A protein surface made of small alanines, a few larger hydrophobic side chains and charged loops poses an awkward chemical problem. A binder has to cover the nonpolar patches while making up for the water it strips from the charges and backbone groups beside them. The site here, on bacterial phosphoglycolate phosphatase, is such a surface, and the binder is a 73-residue minibinder. Every structure and every effect on binding below comes from computation, not measurement.

Target sequence: MKTAVFDLDGTIADTIYDLGDAVNYGLEKLGCPVHDYETYKKMVGNGAKTLCDRALPEDKKDKEQKLRGLFREYYGSHYLDKTKLYDGIKETMEKLRDNGVVLAVATNKPEDVAREIIWELLPDIDFVKVLGGVDYRPVKPDSAVLVEIFAALPDVENHVYMIGDSNVDVQTAKNAGIDCIGCVWGFRGRQELESEGAEFIAEKPSDIADIILAK

Starting binder: SLQEEVEDLIKEIESKPPKVAGRPYLGTVMKFYNSIVGMYLEAKENGELTEDALNYFKYRLEIVLEFIENQMK

A model of the two together, with the target as the first chain:
């Protein structure tokens, strides 16, 4: 049996525009400089607190909690304004499902928003778990999210892959003792994934299925 | 108490040895468990068992117990 555990931001869906707009909304309200989307791609992946902390000027870090509140206010009703699946992701998920691969999501994005996005964009895919940010679970690269997925898997031989676009996903896989498929189309790119030691590299979503279904 | 709940989870996990060889990721889960117990014992010895720390340990021990119990089905 094989299992594919996907990150959401920068892997399943291109969420950068809605995330960037939400942080910029809060920064403008606080009178702080805003950033472009390419800058935000380097900040996303370690949870909302870290995203907001990274976005603030060095002398304004004390405003993180206010920024995070404004971010949540905006993002809570705008998370699907511009967010779309990456081309080929839906077809790849369908191919994996049709070949008996178990599917799961492991993201640092708040779990309720992550589930809403997955429900709206992939309504016909049955994920064994969609796990996101909650107060009682440490964020990736802590392996707790993957151990929770392992607990949901049957007691049979199972090759589990972590699939993500950033060093956070490679580190999470390493901490859990599983292989990582690095996705170059996301936020970070090939150099980060290779330097962090991703076992496999996918240049497009269909490569994920080719790697997992090999042999 | 929350501390008693954590200690009861440890006792329950220890009473249910993992099913034998061939269980996928058993080594990873047991390494995770041993790390949690070590951190708990260190925090207990140092008087650092806050409510937040105890909830942290409880959550992770519950995951380990679910893993062990799922294999028994």
């Amino acid at each position: 049996m094989k299992t594919a555990v996907f990150d959401l931001d920068g892997t399943i869906a291109d969420t950068i525009y809605d995330l960037g707009d939400a942080v910029n909304y809060g920064l403008e309200k606080l009178g702080c400089p805003v950033h472009d989307y390419e800058t935000y791609k380097k900040m996303v992946g370690n949870g909302a607190k870290t995203l907001c902390d990274r976005a603030l000027p060095e002398d304004k870090k004390d405003k993180e909690q206010k920024l995070r509140g404004l971010f949540r206010e905006y993002y809570g009703s705008h998370y699907l304004d511009k967010t779309k699946l990456y081309d080929g992701i839906k077809e790849t998920m369908e191919k994996l499902r049709d070949n008996g691969v178990v599917l799961a999501v492991a993201t640092n994005k708040p779990e309720d928003v992550a589930r809403e996005i997955i429900w709206e964009l992939l309504p016909d895919i049955d994920f064994v778990k969609v796990l996101g940010g909650v107060d009682y679970r440490p964020v990736k690269p802590d392996s707790a999210v993957l151990v929770e997925i392992f607990a949901a898997l049957p007691d049979v031989e199972n090759h589990v892959y972590m699939i993500g676009d950033s060093n956070v996903d490679v580190q999470t896989a390493k901490n859990a003792g599983i292989d990582c498929i690095g996705c170059v189309w996301g936020f970070r790119g090939r150099q980060e994934l290779e330097s962090e030691g991703a076992e496999f590299i996918a240049e497009k979503p269909s490569d994920i299925a080719d790697i997992i279904l090999a042999k | 108490s929350l501390q008693e709940e954590v200690e009861d989870l440890i006792k329950e996990i220890e009473s249910k040895p993992p099913k034998v060889a061939g269980r996928p990721y058993l080594g990873t889960v047991m390494k995770f468990y041993n790390s949690i117990v070590g951190m708990y014992l260190e925090a207990k010895e140092n008087g650092e068992l806050t409510e937040d720390a105890l909830n942290y340990f409880k959550y992770r021990l519950e995951i380990v117990l679910e893993f062990i119990e799922n294999q028994m089905k």

In the starting model, the binder's F32 on helix 2 and I63 and F67 on helix 3 cover a target helix bearing A144, V147, E148, F150 and A151. On one side, binder Y59 and R60 reach the target loop running from Y136 to D142. On the other, a binder loop carrying Y25 meets target F150 and V160. Edits are always to the binder, and any residue numbered above 73 is the target's. Each variant is compared with the reference, the best design so far, which at first is the starting binder.

Y25->L leaves predicted binding about the same. The tyrosine rests against target F150, V160 and I178 and hydrogen bonds to the backbone of N158 and V160. Leucine keeps only the packing on F150 and V160, and binder N70 also loses its bond to the L153 backbone. Those hydrogen bonds seem to add little net benefit, perhaps because water serves the same groups equally well. The reference keeps Y25.

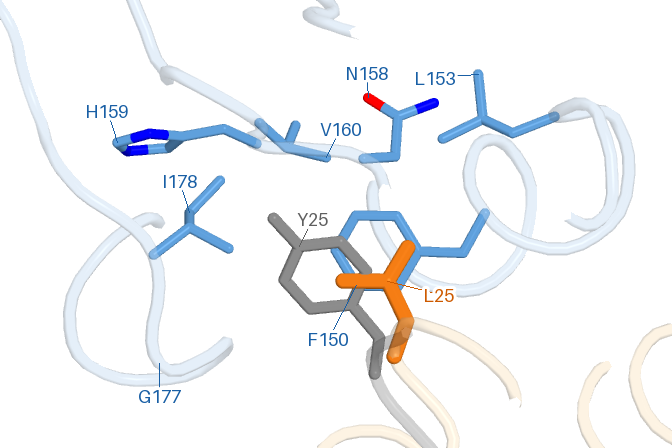
Y25->L near target F150, N158, V160 and I178, with the old side chain in gray, the new one in orange and target residues in blue. The close-ups each come from a single predicted structure, whose polar contacts are dashed; a bond that most other predictions lack is treated as absent in the text.

R60->W scores far above the reference. On helix 3, arginine forms a salt bridge with target D142. Tryptophan gives that up to lie against R137 and A144 and hydrogen bond to the backbone of Y136. Elsewhere, binder Y56 gains contact with Y136, while P24 eases off V156 and E157 and Y59 stops packing against R137. The indole probably wins by covering nonpolar surface while still offering a hydrogen bond donor, whereas an exposed salt bridge competes with water. W60 is carried forward.

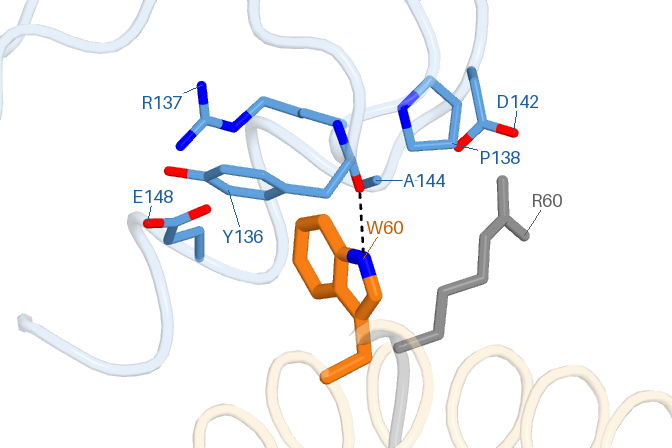
R60->W beside target Y136, R137, D142 and A144.

F32->Y + Y56->N is expected to reduce affinity sharply. Tyrosine at 32 touches target A144 and V147 just as phenylalanine does, but brings a hydroxyl to a nonpolar patch. On helix 3, the short N56 nearly loses the contact that Y56 makes with target Y136. Either change could be costly, and the pair does not separate them. Neither is kept.

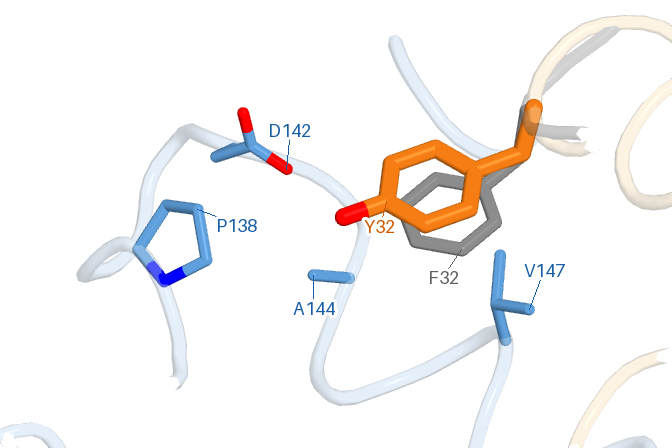
F32->Y with target P138, D142, A144 and V147.

With F67->I + K73->H, predicted binding is greatly reduced. Isoleucine still meets target F150 and A151, and the terminal residue 73 only grazes D155 in either form. Farther off, binder Y25 loses its backbone bonds to N158 and V160 and its contact with I178. A branched side chain may fit where the flat ring sat only by shifting the neighboring loop, though the histidine cannot be cleared of blame. Both edits are dropped.

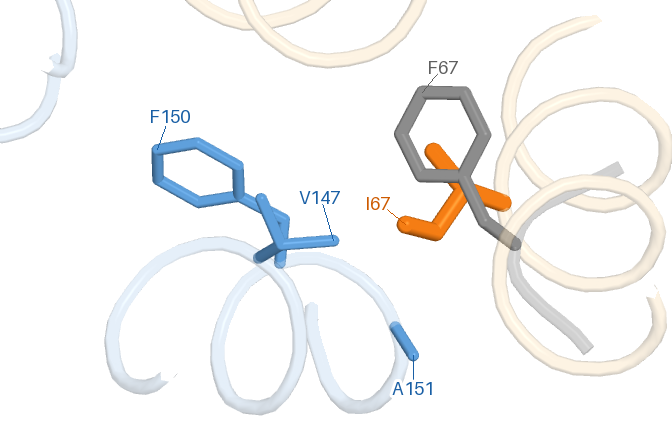
F67->I facing target V147, F150 and A151.

K19->E + N70->M scores about level with the reference, which stays as it is. Position 19, on helix 1, has no lasting contact with the target before or after. On helix 3, methionine trades the hydrogen bond between N70 and the target A151 backbone for glancing contact with A151, L153 and D155, and binder E66 slips off A151. This edge of the interface appears tolerant.

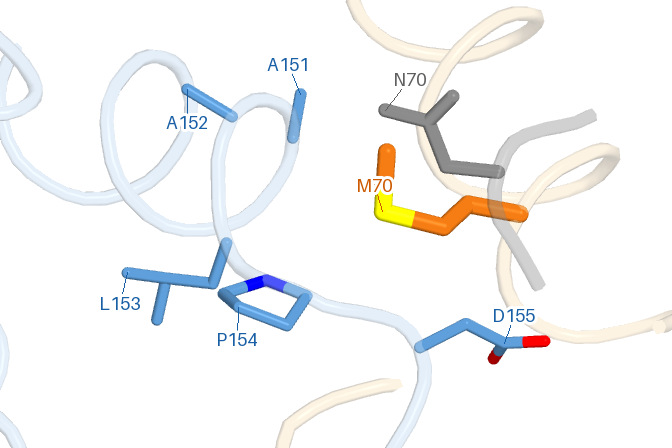
N70->M near target A151, L153 and D155.

For M72->L, predicted binding is essentially unchanged. The methionine, at the end of helix 3, just brushes target D155, and leucine makes no persistent contact. There seems to be little here to lose, and the edit is not adopted.

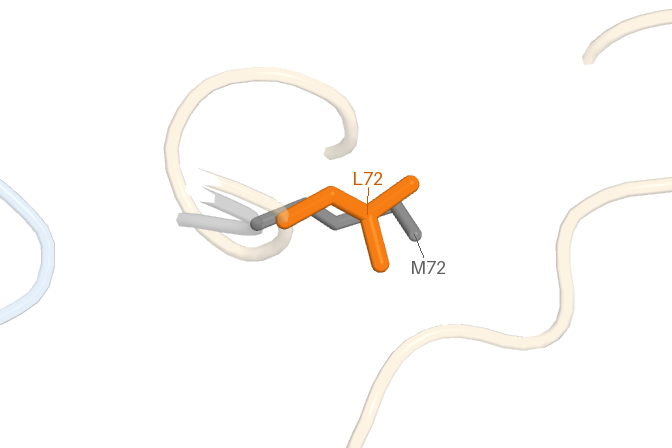
M72->L, with no target residue close enough to be drawn.

F32->M + I63->G scores far below the reference and is discarded. F32 normally covers target A144 and V147, while I63 covers V147 and E148. The variant cannot be placed reliably on the target, so its new contacts are unknown. A likely reading is that the hydrophobic center is undermined: methionine replaces a rigid ring with a flexible chain, and glycine both removes a side chain and tends to destabilize a helix.

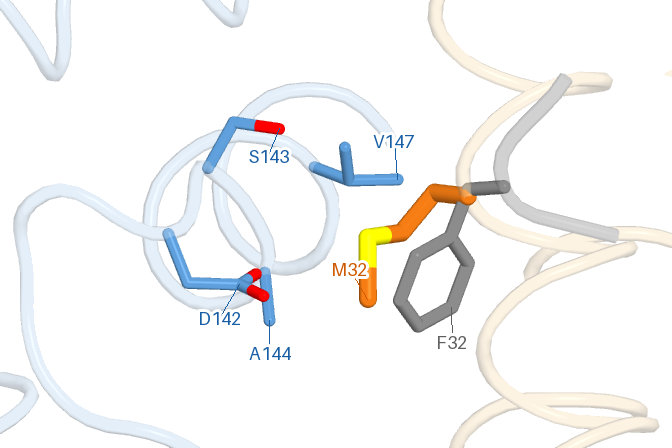
F32->M with target D142, S143, A144 and V147.

Y59->L + F67->Y brings a large drop in predicted binding. Y59 lies against target Y136 and E148 and hydrogen bonds to R137 and E148, and leucine retains only the Y136 contact. Y67 stays on F150 and A151 but adds a hydroxyl near these nonpolar groups, and binder I63 loses contact with V147. The penalty may come from removing a useful hydroxyl, adding an unwelcome one, or both. The reference stands.

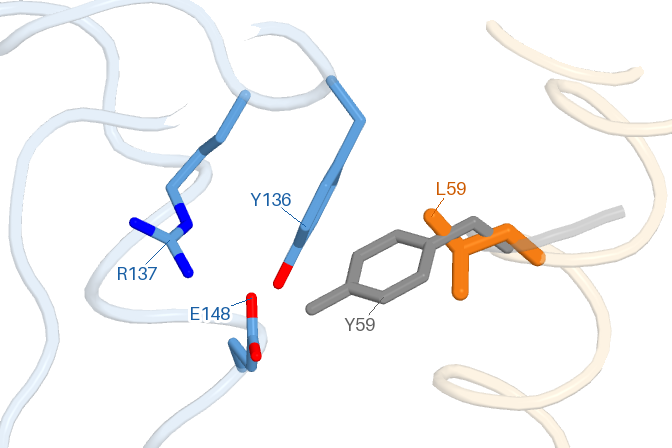
Y59->L beside target Y136, R137 and E148.

P24->Q is expected to have little effect on affinity. The loop proline only skims target V156, E157 and N158, whereas glutamine settles against N158 and hydrogen bonds to its backbone. The new bond may merely repay the cost of ordering a more flexible residue. P24 stays.

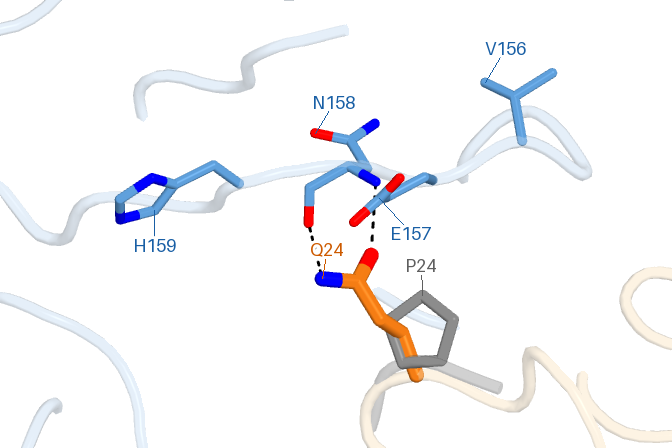
P24->Q alongside target V156, E157 and N158.

Predicted binding is improved by Y25->Q + E66->Q. In the loop, Q25 keeps the contact with target F150 and the bond to the N158 backbone but lets go of V160 and I178. On helix 3, Q66 still sits against A151 and now hydrogen bonds to its backbone. An amide can donate to a backbone carbonyl where a carboxylate cannot, which is a plausible source of the gain, although neither edit is tested alone. Both enter the reference.

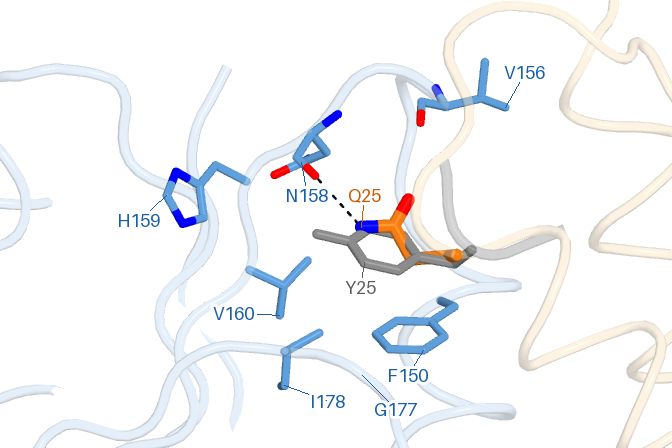
Y25->Q among target F150, N158, V160 and I178.

Q25->L + A53->V scores on a par with this new reference. Leucine exchanges the bond to the target N158 backbone for contact with V160, while staying on F150. Position 53, on helix 3, does not engage the target in either form. Polar and nonpolar contacts at 25 may be roughly interchangeable, and neither edit is taken up.

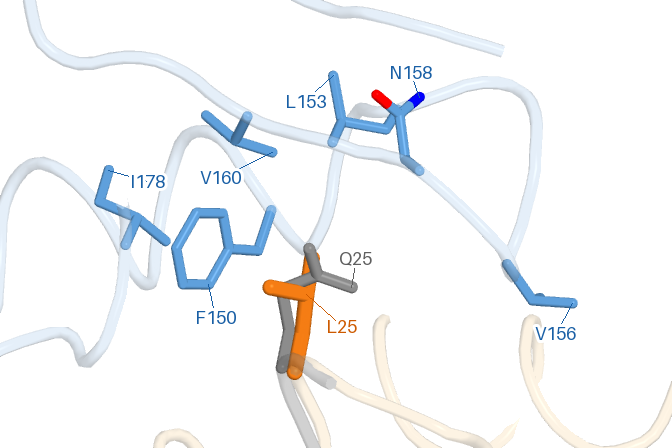
Q25->L near target F150, N158 and V160.

P18->D + Q66->E leaves predicted binding much as it was. Residue 18, on helix 1, has no stable target contact either way. Glutamate at 66 still touches target A151 but loses the backbone hydrogen bond, and binder V29 loses a contact with F150. Unless D18 compensates, that bond is worth little, which argues against crediting Q66 alone for the earlier gain. The reference retains P18 and Q66.

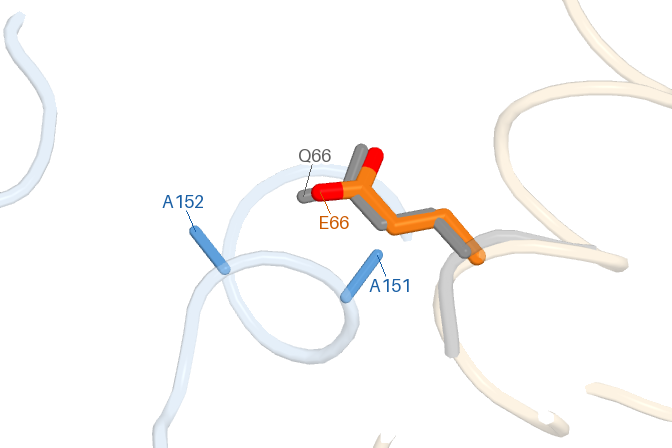
Q66->E next to target A151 and A152.

W60->H is expected to reduce affinity. Histidine preserves the hydrogen bond to the target Y136 backbone and the contact with R137, but no longer reaches A144 and E148, both of which tryptophan touches in this reference. A salt bridge gained between binder R23 and target D155 does not make up the difference. This single edit suggests that the breadth of the indole matters beyond its hydrogen bond, and W60 remains.

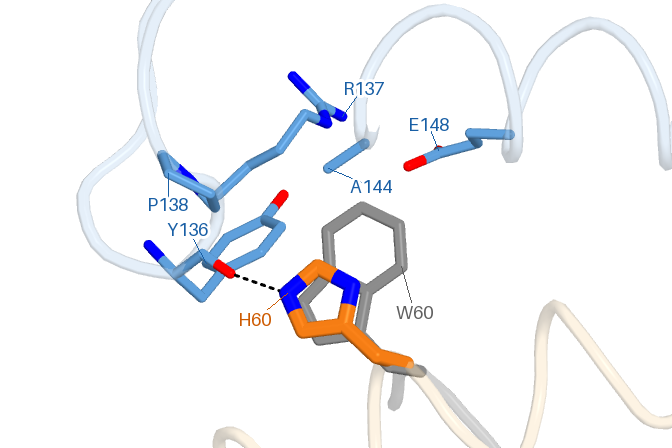
W60->H with target Y136, R137, A144 and E148.

P17->V + Q25->L scores above the reference. Leucine stays on target F150 and gives up the bond to the N158 backbone, binder V29 comes off F150, and position 17 on helix 1 has no steady hold on the target before or after. The contacts do not explain the gain. Since the earlier variants with L25 are neutral, an indirect effect of V17 on the binder's shape is possible but unproven. Both edits are carried forward.

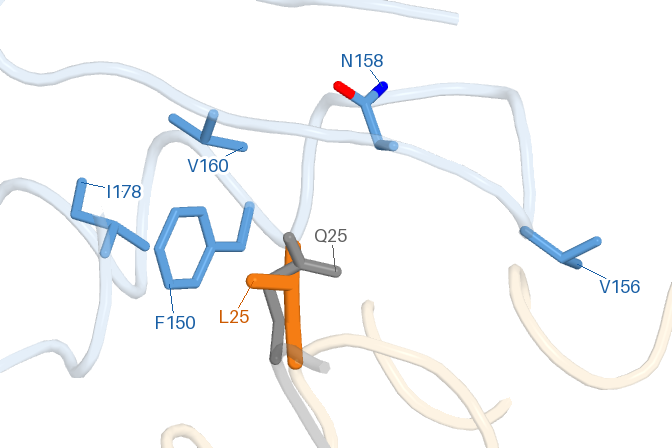
Q25->L beside target F150, V156, N158 and V160.

With Y56->E + Y59->N, predicted binding is reduced. Y56 by now has only faint contact with target Y136 and P138, and glutamate has none that lasts. Asparagine at 59 scarcely reaches Y136 and loses both packing and hydrogen bonding with E148. Binder W60 now leans on Y136 instead of bonding to its backbone. The loss of Y59 looks the likelier cause, though the edits are not separated, and both are rejected.

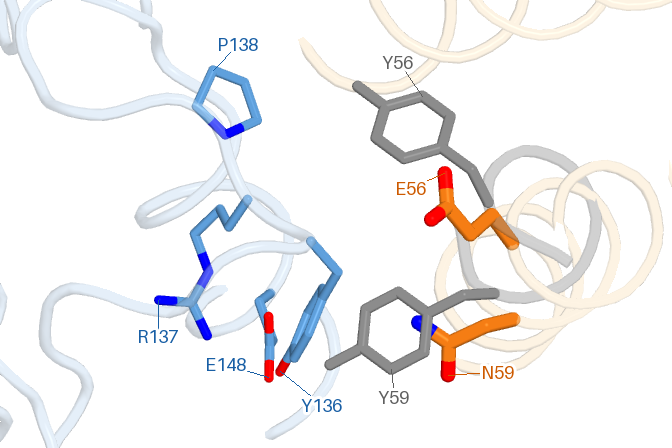
Y56->E + Y59->N near target Y136, R137, P138 and E148.

L25->N + N55->K scores below the reference and is set aside. Asparagine touches target F150 as leucine does, and position 55 on helix 3 forms no stable contact either way, so the contacts offer no clear explanation. A short polar amide may be a poorer partner for the phenyl ring, or the added charge at 55 may act indirectly.

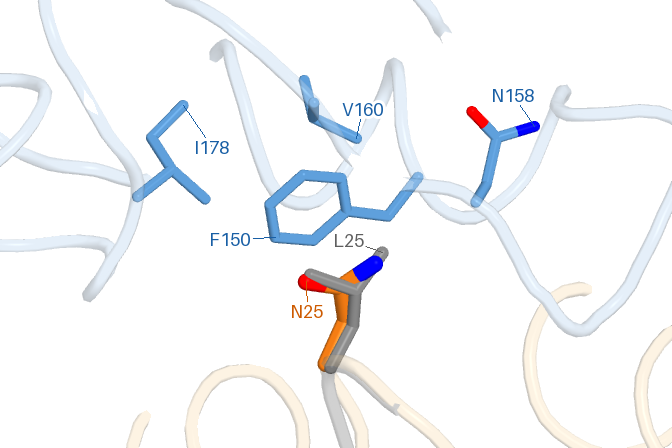
L25->N with target F150, N158, V160 and I178.

K31->T + Y59->N is expected to reduce affinity greatly. On helix 2, threonine loses the slight contact of K31 with target N175. N59 again abandons E148 and only grazes Y136, while binder W60 gains contact with Y136 and Q66 stops packing against A151. Every variant that replaces Y59 fares worse, which points to that tyrosine even though each carries another edit. Neither change is kept.

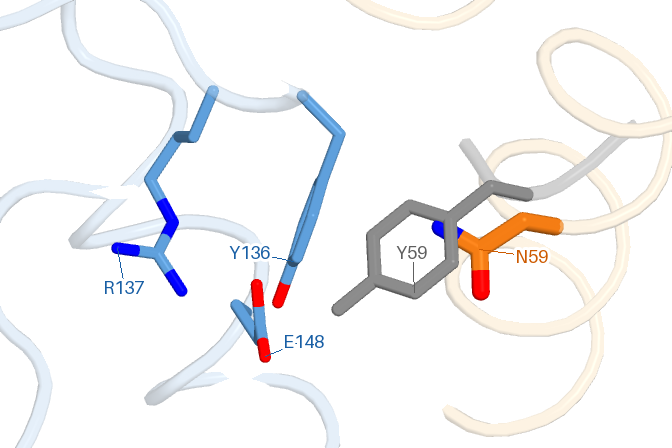
Y59->N facing target Y136, R137 and E148.

The best design overall carries P17->V + Y25->L + R60->W + E66->Q. It scores far above the starting binder, and its interface is modelled with confidence.

Final binder: SLQEEVEDLIKEIESKVPKVAGRPLLGTVMKFYNSIVGMYLEAKENGELTEDALNYFKYWLEIVLQFIENQMK

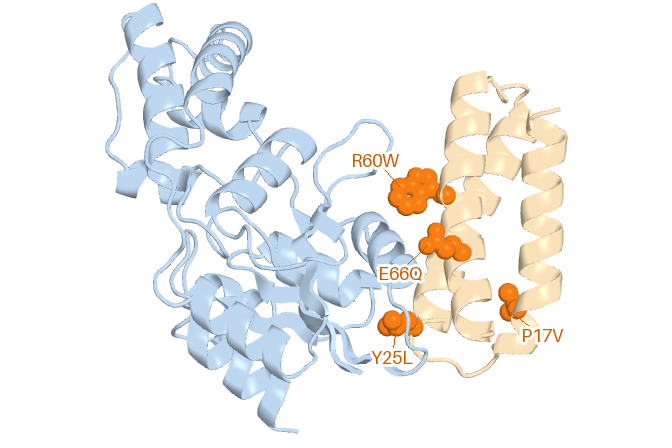
The whole final complex, with the target in pale blue, the binder in pale orange and the side chains that differ from the start as orange spheres.

The predictions favor a binder that covers the target helix with hydrophobic side chains and meets the neighboring loop with aromatics able to hydrogen bond. The clearest case is tryptophan at binder position 60, which spans target R137 and A144, bonds to the Y136 backbone and outscores both arginine and histidine in single edits. Paired edits support keeping tyrosine at 59 for target Y136 and E148, and F32, I63 and F67 over the stretch from A144 to A151.

The rim allows more freedom. Binder position 25 can meet target F150 with leucine, glutamine or tyrosine, although the variant with asparagine scores lower. Glutamine at 66 suits the A151 backbone without appearing essential, and the changes tried at 24, 70 and 72 make little predicted difference. The predictions argue against shrinking the aromatics at 59 and 60, and, with the caution due to paired edits, against adding hydroxyls or removing rings at 32 and 67 or putting glycine at 63. They favor preserving that broad, close packing over collecting extra hydrogen bonds or salt bridges at the edge.